The target is an AMMECR1 domain-containing protein from Plasmodium.

Target sequence: MYSSASTSVEKTVELVNDKKDVVTELIEKKDIICSWCFDILKHELKREKYDYIPAVLEALHQKGFKIPFFVKWMKLNDMNDLGSYDYDAYELKGCIGCLSEIDILELHYYTLQSSLYDTRFDPITLKDLPYLIVTITYLFNFEECNHIYDWVIGKHGIKINFTVNKKKYSSTFLPDVASQHNFDHQTTIRKLIRKANYRGEINDELLKIIQVERYEGVNCSLTYTDYEKMKRS

Starting nanobody, numbered sequentially like the target rather than by an antibody scheme: QVQLQESGGGLVQAGGSLRLSCKASGITFRRSTFTWYRQAPGKERELVALISTGGSTATVDSVKGRFTISRDNVQNTVYLEMNNLKPEDTAVYYCNARGPPDLTQYWGQGTQVTVSS

Here is the predicted structure of the unmutated complex.
């Protein structure tokens, strides 16, 4: 028998409050954390030994903190824009992450997976390094939607799940995707159905069975230019 | 079929040493990241150390300087050298692998490490 509803509510409130404080710290320490991503990638590309964990991340690990996140690498198109934080100046080089809560130290794995092993793109090279921006997107406030369009373009990422003929389909878009492509709600859902590799007809019966979960994200970015400045200070 | 076989656990006195091994088959070993986790009784599984394809590592402070993760791409084996063992290191130790192109995690069955005082 489950415990009383008040016990469940209490634990949920504490987790939300604890996570809110930690997300604020992750944002405040974004330069340190993003610099770690550059350190990891640089040492891997140079084939150098490297075993270091920033104190903020070690402390969070010791507290058992877990959070979903994605790591994205982009490369500047034009050297005249060096140091820019304008994402339109960049092309995507990789983006890998997890929607499940994972140990913050797994950032090490996702840093390399997103830069070297995203099969949609050629691996990042040492010559690319000066033109990179890294972005970590931390995800939070996961909620089931009351209906298929119960989410806000530009605010929410969404994950869909559905089952047809005993086969399960799932896909997700991060919070910025629909707004960056100027998708409306209907287009976003259609694109997600195809991203999930469902090739059947998209009709009202399918739309009625789709389960949608919405979530929010915060982006923390650092250019290689600013990473280099931090190393000299 | 992916298989991870841990070995090398056992009973050891505090201050002693053990070397854990994780033999991998059915996976592209040289393109995989390996992680050692441990789970003490009544606690959640925790990350202890990881090693990338290129040999970069992250080792948690509680074991840094005492535990060393390494890999042998010829023998398809990952190691955890554990020195100066303490009773709080007592746990089941699990090998975890992840590799391209998918992000599926593979787990070994675990090996028990017991450190007596």
């Amino acid at each position: 028998m489950y415990s009383s509803a008040s016990t469940s509510v209490e634990k949920t409130v504490e987790l939300v409050n604890d996570k809110k404080d930690v997300v604020t710290e992750l944002i405040e320490k974004k330069d340190i954390i993003c610099s770690w991503c550059f350190d990891i990638l640089k040492h891997e590309l140079k084939r150098e030994k490297y075993d270091y964990i920033p104190a903020v991340l070690e402390a969070l690990h010791q507290k058992g903190f877990k959070i979903p996140f994605f790591v994205k690498w982009m490369k500047l198109n034009d050297m005249n824009d060096l140091g820019s934080y304008d994402y339109d100046a960049y092309e995507l080089k990789g983006c890998i992450g997890c929607l499940s809560e994972i140990d913050i130290l797994e950032l090490h794995y996702y840093t390399l997976q997103s830069s070297l092993y995203d099969t949609r793109f050629d691996p990042i090279t040492l010559k690319d390094l000066p033109y990179l921006i890294v972005t970590i997107t931390y995800l939070f406030n996961f909620e089931e939607c009351n209906h298929i369009y119960d989410w806000v373009i530009g605010k929410h990422g969404i994950k869909i799940n559905f089952t047809v003929n005993k086969k399960k389909y799932s896909s997700t878009f991060l919070p910025d995707v629909a707004s960056q492509h100027n998708f409306d709600h209907q287009t976003t859902i259609r694109k997600l159905i195809r991203k999930a590799n469902y090739r059947g007809e998209i009709n009202d019966e399918l739309l009625k069975i789709i389960q949608v979960e919405r979530y929010e994200g915060v982006n923390c970015s650092l250019t290689y230019t600013d990473y280099e400045k931090m190393k000299r200070s | 079929q992916v298989q991870l076989q841990e070995s090398g656990g056992g009973l050891v006195q505090a201050g002693g040493s053990l070397r854990l091994s994780c033999k991998a088959s059915g996976i592209t070993f040289r393109r995989s990241t390996f992680t050692w986790y441990r789970q003490a009784p009544g606690k959640e599984r925790e990350l202890v150390a990881l090693i990338s394809t290129g040999g970069s590592t992250a080792t948690v402070d509680s074991v840094k300087g005492r535990f060393t993760i390494s890999r042998d791409n010829v023998q398809n084996t990952v190691y955890l050298e554990m020195n100066n063992l303490k009773p709080e290191d007592t746990a089941v130790y699990y090998c975890n692998a992840r590799g391209p192109p998918d992000l599926t995690q593979y787990w070994g069955q675990g090996t028990q490490v017991t450190v007596s005082s």

Every structure and binding outcome here is a computed prediction, and nothing was measured.

Step 1. Would A58P+R98E disrupt predicted binding to the target?

Result: Yes, severely, and the start remains the working design. Before the edits, the binder's Ala58 in CDR2 rests against the target's Ile53 and His108, while Arg98 in CDR3 forms a salt bridge with the target's Glu106 and leans on Tyr109. The variant has no reliable pose. Glutamate would face a like charge and proline restricts the backbone, so either could be responsible.

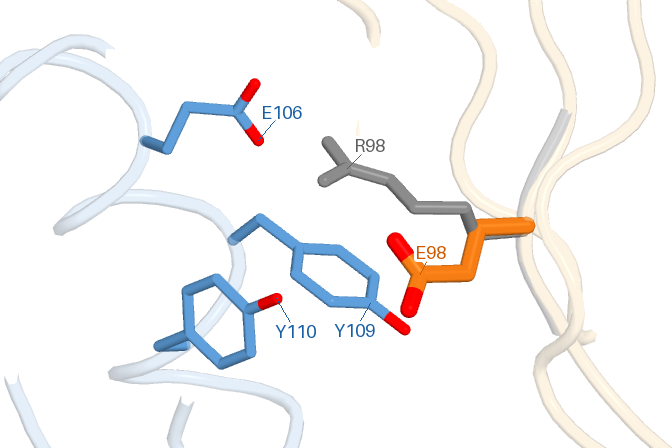
R98E laid onto the earlier pose near the target's Glu106, Tyr109 and Tyr110, with the old side chain gray, the new one orange and target residues blue. In every panel, a dashed line is a polar contact in that particular model; the description keeps to bonds found in a majority of the models.

Step 2. Is predicted binding impaired by L50A+S52Y?

Result: Yes, badly, and both edits are dropped. In CDR2, Leu50 lies against the target's His108 and Ser52 hydrogen-bonds to the target's Glu44. Alanine removes much of a packing surface, while tyrosine may crowd a spot where a small hydroxyl fits. With no convincing complex, these remain inferences.

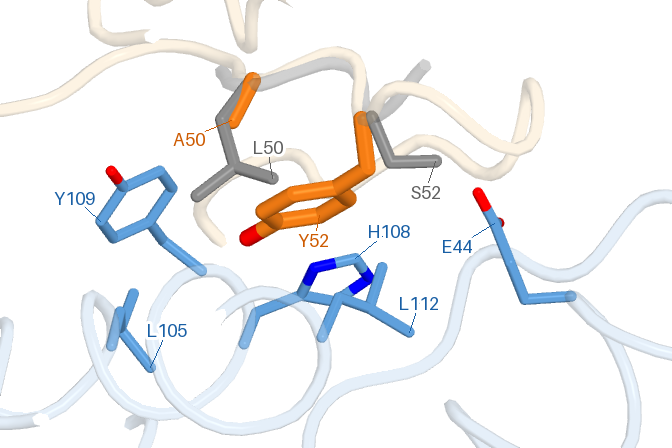
L50A+S52Y laid onto the earlier pose near the target's Glu44, His108 and Tyr109.

Step 3. After R98L+L103F, is the binder predicted to bind more or less avidly?

Result: Far less avidly, so the working design stays. Leucine cannot reproduce Arg98's salt bridge to the target's Glu106, and phenylalanine adds bulk where CDR3's Leu103 meets the target's Gln113. The variant's placement is uncertain, but losing the positive charge is a plausible cost, as in step 1.

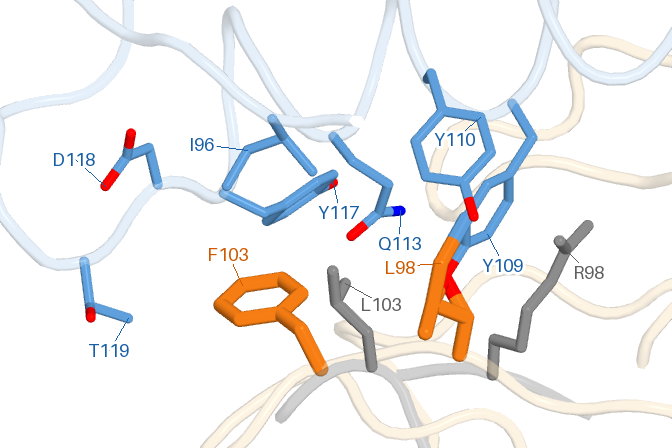
R98L+L103F with the target's Tyr109, Gln113 and Tyr117.

Step 4. Up, down or flat: predicted binding after T57Y+G99H?

Result: Sharply down, and neither edit is kept. CDR2's Thr57 pairs backbone to backbone with Tyr50 in a target strand and hydrogen-bonds to the neighboring Asp51. Tyr57 keeps the pairing and lies against the target's Lys49 and Asp51, but loses the bond to Asp51. In CDR3, Gly99 grazes the target's Tyr109, whereas His99 finds no lasting contact. The binder's Lys64 gains a salt bridge to Asp51, so the contacts hardly explain a fall this large.

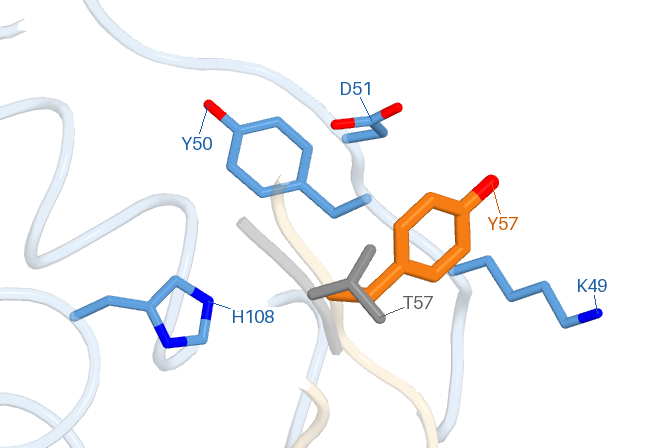
T57Y beside the target's Lys49, Tyr50 and Asp51.

Step 5. Is the R31M+T57G variant predicted to bind worse than the working design?

Result: Yes, much worse, and it is set aside. CDR1's Arg31 only brushes the target's Tyr117, so it has little direct contact to lose. Glycine at 57 removes the side chain that meets the target's Asp51 and may loosen the backbone paired with Tyr50. That makes it the likelier suspect, though no dependable pose emerges.

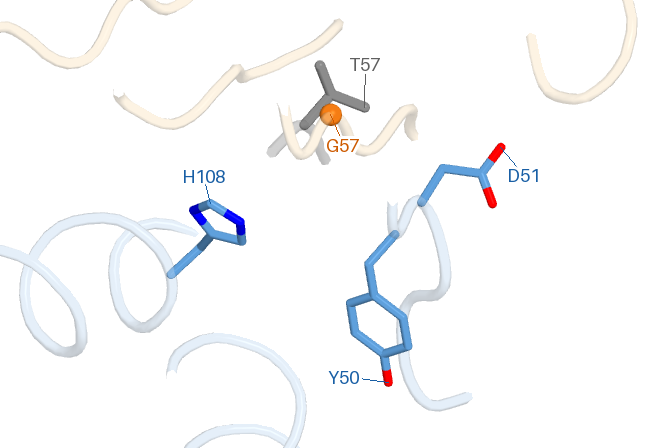
T57G beside the target's Tyr50, Asp51 and His108.

Step 6. Would T33N+A58D disrupt binding in the model?

Result: Yes, heavily, and the start is retained. CDR1's Thr33 sits against the target's Tyr109, and Ala58 against its Ile53 and His108. The variant cannot be placed with confidence. Asparagine offers the tyrosine ring less nonpolar surface, and aspartate would put a negative charge by an isoleucine and near the target's Asp51, so both may hurt.

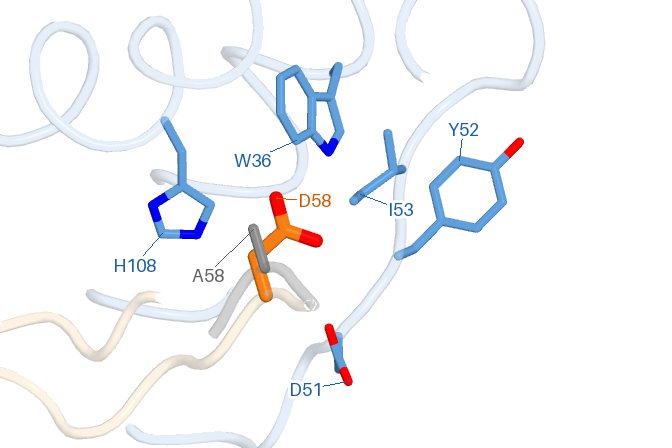
A58D laid onto the earlier pose near the target's Asp51, Ile53 and His108.

Step 7. Is computed binding impaired by T53H+G99V?

Result: Yes, plainly, so both edits are discarded. CDR2's Thr53 hydrogen-bonds to the target's Glu44 and Tyr117 and rests against the latter. His53 preserves all of this and also presses against Glu44. Val99 loses glycine's faint touch on the target's Tyr109, while the binder's Pro101 reaches the target's Thr119. The contacts do not explain the decline, though this step and step 4 both replace Gly99, whose flexibility CDR3 may need.

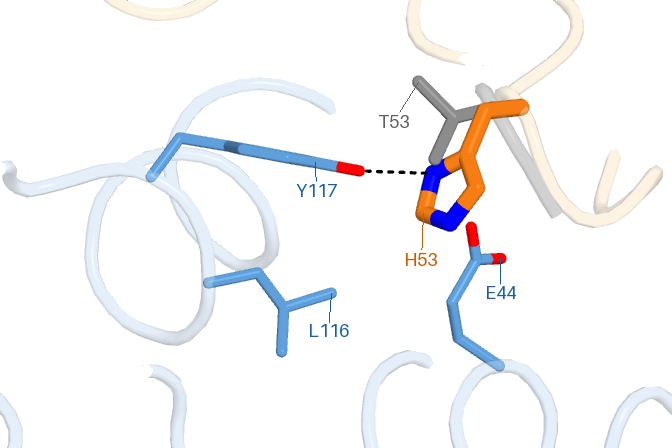
T53H with the target's Glu44, Leu116 and Tyr117.

Step 8. After L50Y+S52G, does the modelled binder hold the target more or less avidly?

Result: Much less avidly, and the working design is unchanged. This reverses the size changes of step 2: position 50 grows beside the target's His108, and position 52 loses the hydroxyl that bonds to its Glu44. Again no credible pose results. The original leucine and serine seem well matched to this surface, though their contributions cannot be separated.

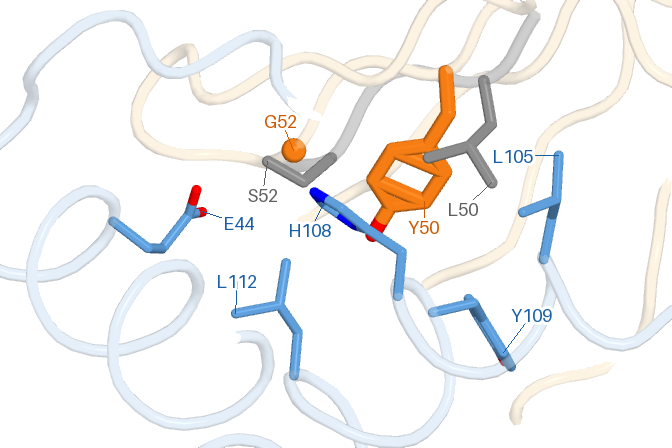
L50Y+S52G with the target's Glu44, His108 and Tyr109.

Step 9. Up, down or flat: expected binding after T53L+G54W+L103I?

Result: Far down, and all are dropped. Leucine cannot make Thr53's side-chain hydrogen bonds, and isoleucine reshapes the contact with the target's Gln113. CDR2's Gly54 bonds to the target's Glu44 through its backbone, a close approach that tryptophan could obstruct or distort. The variant has no trustworthy pose, so the blame is unresolved.

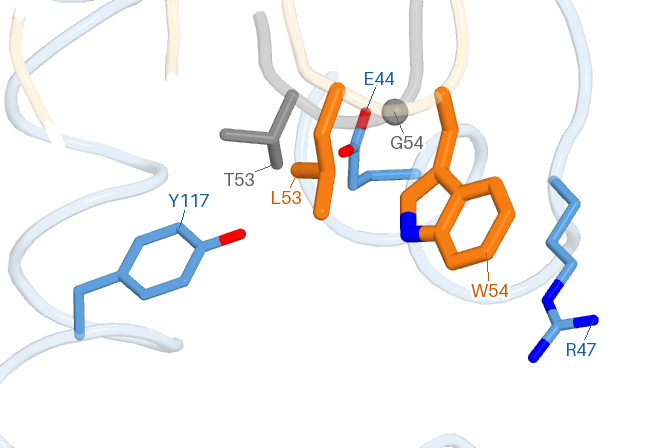
T53L+G54W with the target's Glu44, Arg47 and Tyr117.

Step 10. Is the R98K+P100Y+L103G variant predicted to be a worse binder than the working design?

Result: No, it is better, and it becomes the working design. Lys98 retains arginine's salt bridge to the target's Glu106 and its contact with Tyr109. Pro100 has no steady partner, but Tyr100 settles against the target's Tyr117. Gly103 gives up leucine's contact with the target's Gln113 and merely skims Tyr109, while the backbone of the binder's Pro101 now hydrogen-bonds to Gln113.

A salt bridge from the binder's framework Glu44 to the target's Lys66 disappears. Keeping the charge at 98 while adding an aromatic contact plausibly outweighs that loss, but the credit belongs to the edits as a group.

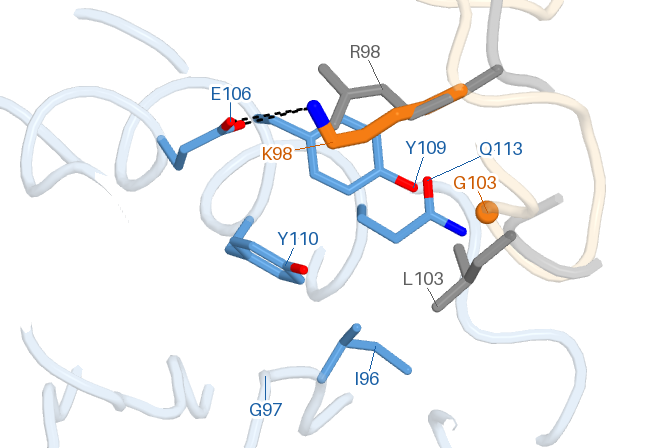
R98K+L103G with the target's Glu106, Tyr109 and Gln113.

Step 11. Would T57L+Y100L disrupt predicted binding?

Result: Yes, it is clearly weaker, and the step 10 design stays. Leu57 keeps the backbone pairing with the target's Tyr50 and still touches Asp51, but loses threonine's hydrogen bond to it. Leu100 fails to hold the target's Tyr117, and the binder's Pro101 loses its bond to Gln113. This suggests that the ring at 100 helps seat CDR3, although the edit at 57 may share the cost.

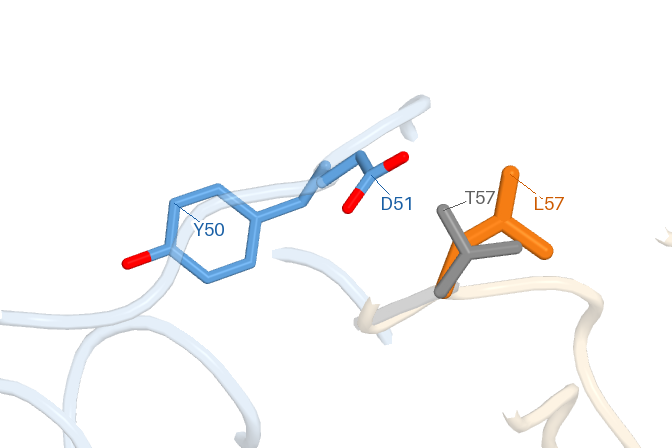
T57L beside the target's Tyr50 and Asp51.

Step 12. Is modelled binding impaired by T57S+A58F?

Result: No, it is about the same, and the edits are not adopted. In the working design, Ala58 touches the target's Ile53 and bonds through its backbone to Asp51. Phe58 loses that bond but spreads across the target's Ile53, Leu105 and His108. Ser57 only grazes the target's Tyr50 and Asp51, without threonine's hydrogen bonds.

In the binder, Thr59 and Lys64 each lose a hydrogen bond to Asp51, and Leu47 leaves the target's Leu105. New packing seems to offset a looser hold on the strand.

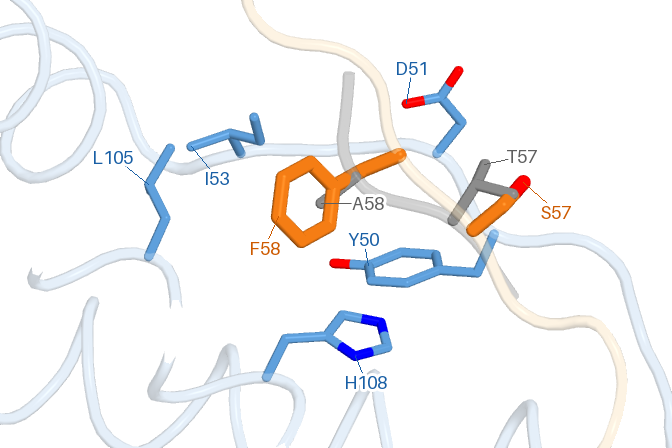
T57S+A58F with the target's Tyr50, Asp51, Ile53, Leu105 and His108.

Step 13. After A58F+D102S, is the binder expected to bind more or less avidly?

Result: Far less avidly, and the working design stands. Phe58 again replaces the alanine by the target's Ile53, while serine replaces CDR3's Asp102, which only brushes the target's Met1. No reliable complex emerges. Since Phe58 is tolerated in step 12, it may need serine beside it at 57, or Asp102 may matter in a way its contacts do not show.

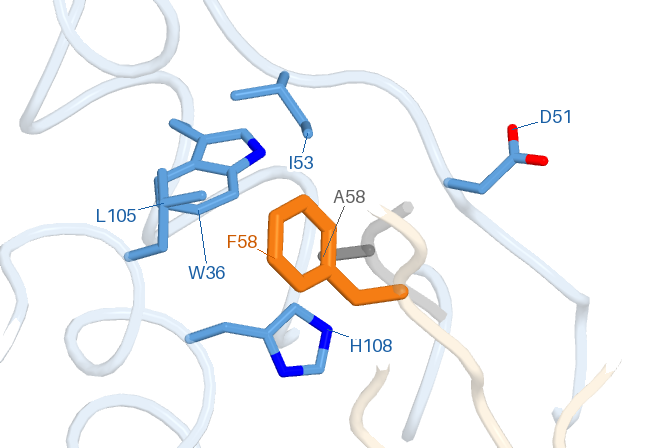
A58F with the target's Ile53, Leu105 and His108.

Step 14. Up, down or flat: predicted binding after S56V+T57R?

Result: Up, and this becomes the working design. CDR2's Ser56 hydrogen-bonds to the target's Glu44 and His108. Val56 trades those bonds for a snug fit among the target's Ile40, His43, Glu44, Tyr50 and His108. Arg57 keeps the backbone pairing with Tyr50 and lies against Asp51 without threonine's hydrogen bond, and the binder's Lys64 also comes to rest against Asp51. Valine filling a partly nonpolar hollow is the likeliest explanation, though it is not tested alone.

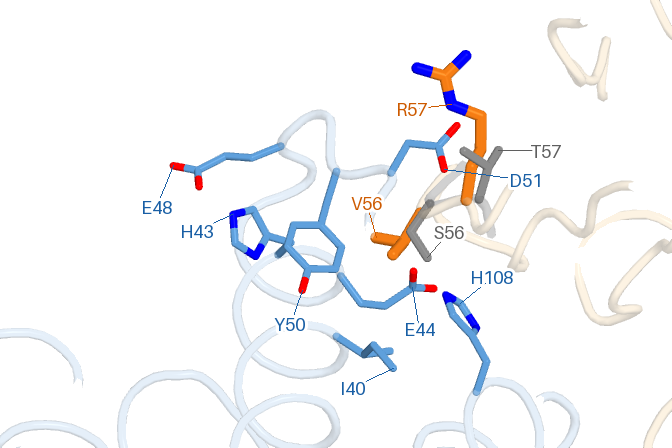
S56V+T57R with the target's Ile40, His43, Glu44, Tyr50, Asp51 and His108.

Step 15. Is the R57I+T59N variant worse in predicted binding than the working design?

Result: Yes, it is worse, and the step 14 design is kept. Ile57 preserves arginine's contacts with the target's Tyr50 and Asp51, and Asn59 in CDR2 reproduces threonine's backbone and side-chain bonds to Asp51. The visible loss is indirect: the framework's Lys64 no longer forms a salt bridge with Asp51. Removing arginine also takes a positive charge away from that aspartate, which may contribute.

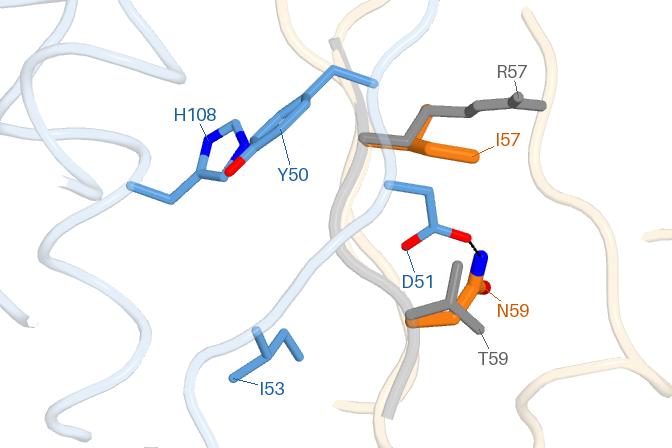
R57I+T59N with the target's Tyr50, Asp51 and Ile53.

Step 16. Would T53P+R57S disrupt computed binding?

Result: No, it enhances it, and both edits are carried forward. Pro53 gives up threonine's hydrogen bonds to the target's Glu44 and Tyr117 yet stays against the Tyr117 ring, so those bonds appear dispensable. Ser57 keeps the backbone pairing and replaces arginine's packing with hydrogen bonds to the target's Asp51 and the backbone of Tyr50.

The binder's Arg31 now rests against Tyr117, while Lys64 loses its packing against Asp51 but still forms a salt bridge there. Proline may stiffen CDR2 as serine secures it to the strand. Serine's looser contact in step 12 suggests that its effect depends on its neighbors.

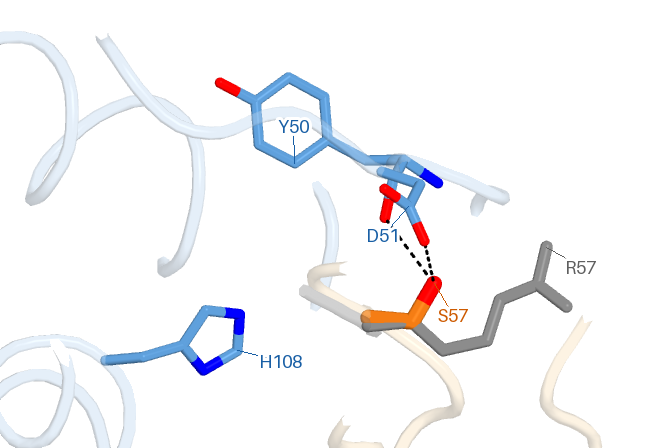
R57S beside the target's Tyr50, Asp51 and His108.

Step 17. Is predicted binding impaired by S52W+T59G?

Result: Yes, greatly, and the step 16 design stays. Tryptophan replaces the small hydroxyl that bonds to the target's Glu44, and glycine removes Thr59's side-chain bond to its Asp51. The variant has no convincing pose. Every replacement of Ser52 accompanies a steep fall, consistent with a tight polar site, though always alongside another edit.

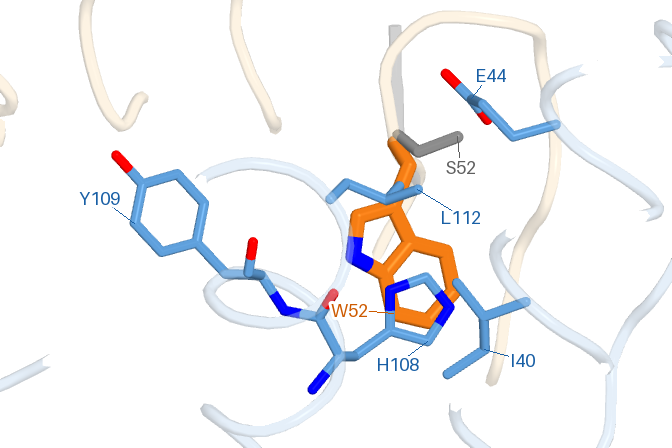
S52W laid onto the earlier pose near the target's Ile40, Glu44 and His108.

The best design overall comes from step 16 and carries T53P+S56V+T57S+R98K+P100Y+L103G. It is predicted to bind far better than the start, with a confidently modelled interface.

Final sequence: QVQLQESGGGLVQAGGSLRLSCKASGITFRRSTFTWYRQAPGKERELVALISPGGVSATVDSVKGRFTISRDNVQNTVYLEMNNLKPEDTAVYYCNAKGYPDGTQYWGQGTQVTVSS

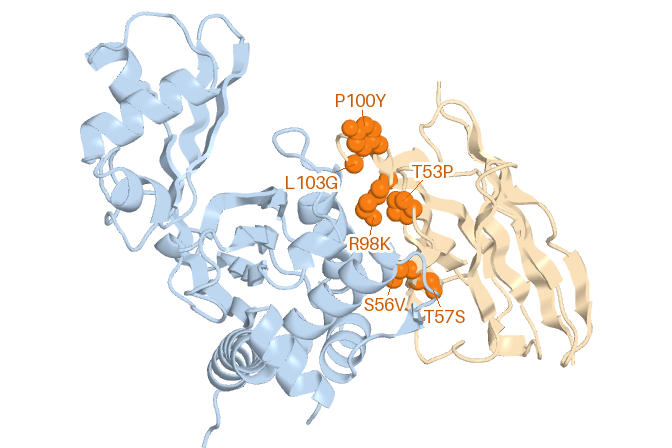
The whole final complex, with the target pale blue, the binder pale orange and the side chains that differ from the start as orange spheres.

For this target, the predictions favor a CDR2 that grips both the exposed strand and the adjacent helices. Binder position 57 pairs with the backbone of the target's Tyr50, while Ser57, Thr59 and Lys64 supply hydroxyls and a positive charge to its Asp51. Valine at 56 fills the hollow by the target's Ile40 and His108. Around it, the favored binder residues are Leu50 against His108, a small Ser52 and Gly54 bonding to the target's Glu44, and Ala58 against its Ile53.

Elsewhere, the predictions favor a positive charge at binder position 98 for the target's Glu106, with Thr33 and Lys98 against its Tyr109. The target's Tyr117 is covered by the binder's Arg31, Pro53 and aromatic Tyr100, and the backbone of Pro101 bonds to the target's Gln113.

They disfavor losing the charge at 98, replacing Leu50, Ser52, Gly54 or Gly99, putting proline or aspartate at 58, and using glycine or a large uncharged side chain at 57. Because every step combines edits, these preferences are inferred from combinations rather than established for single residues.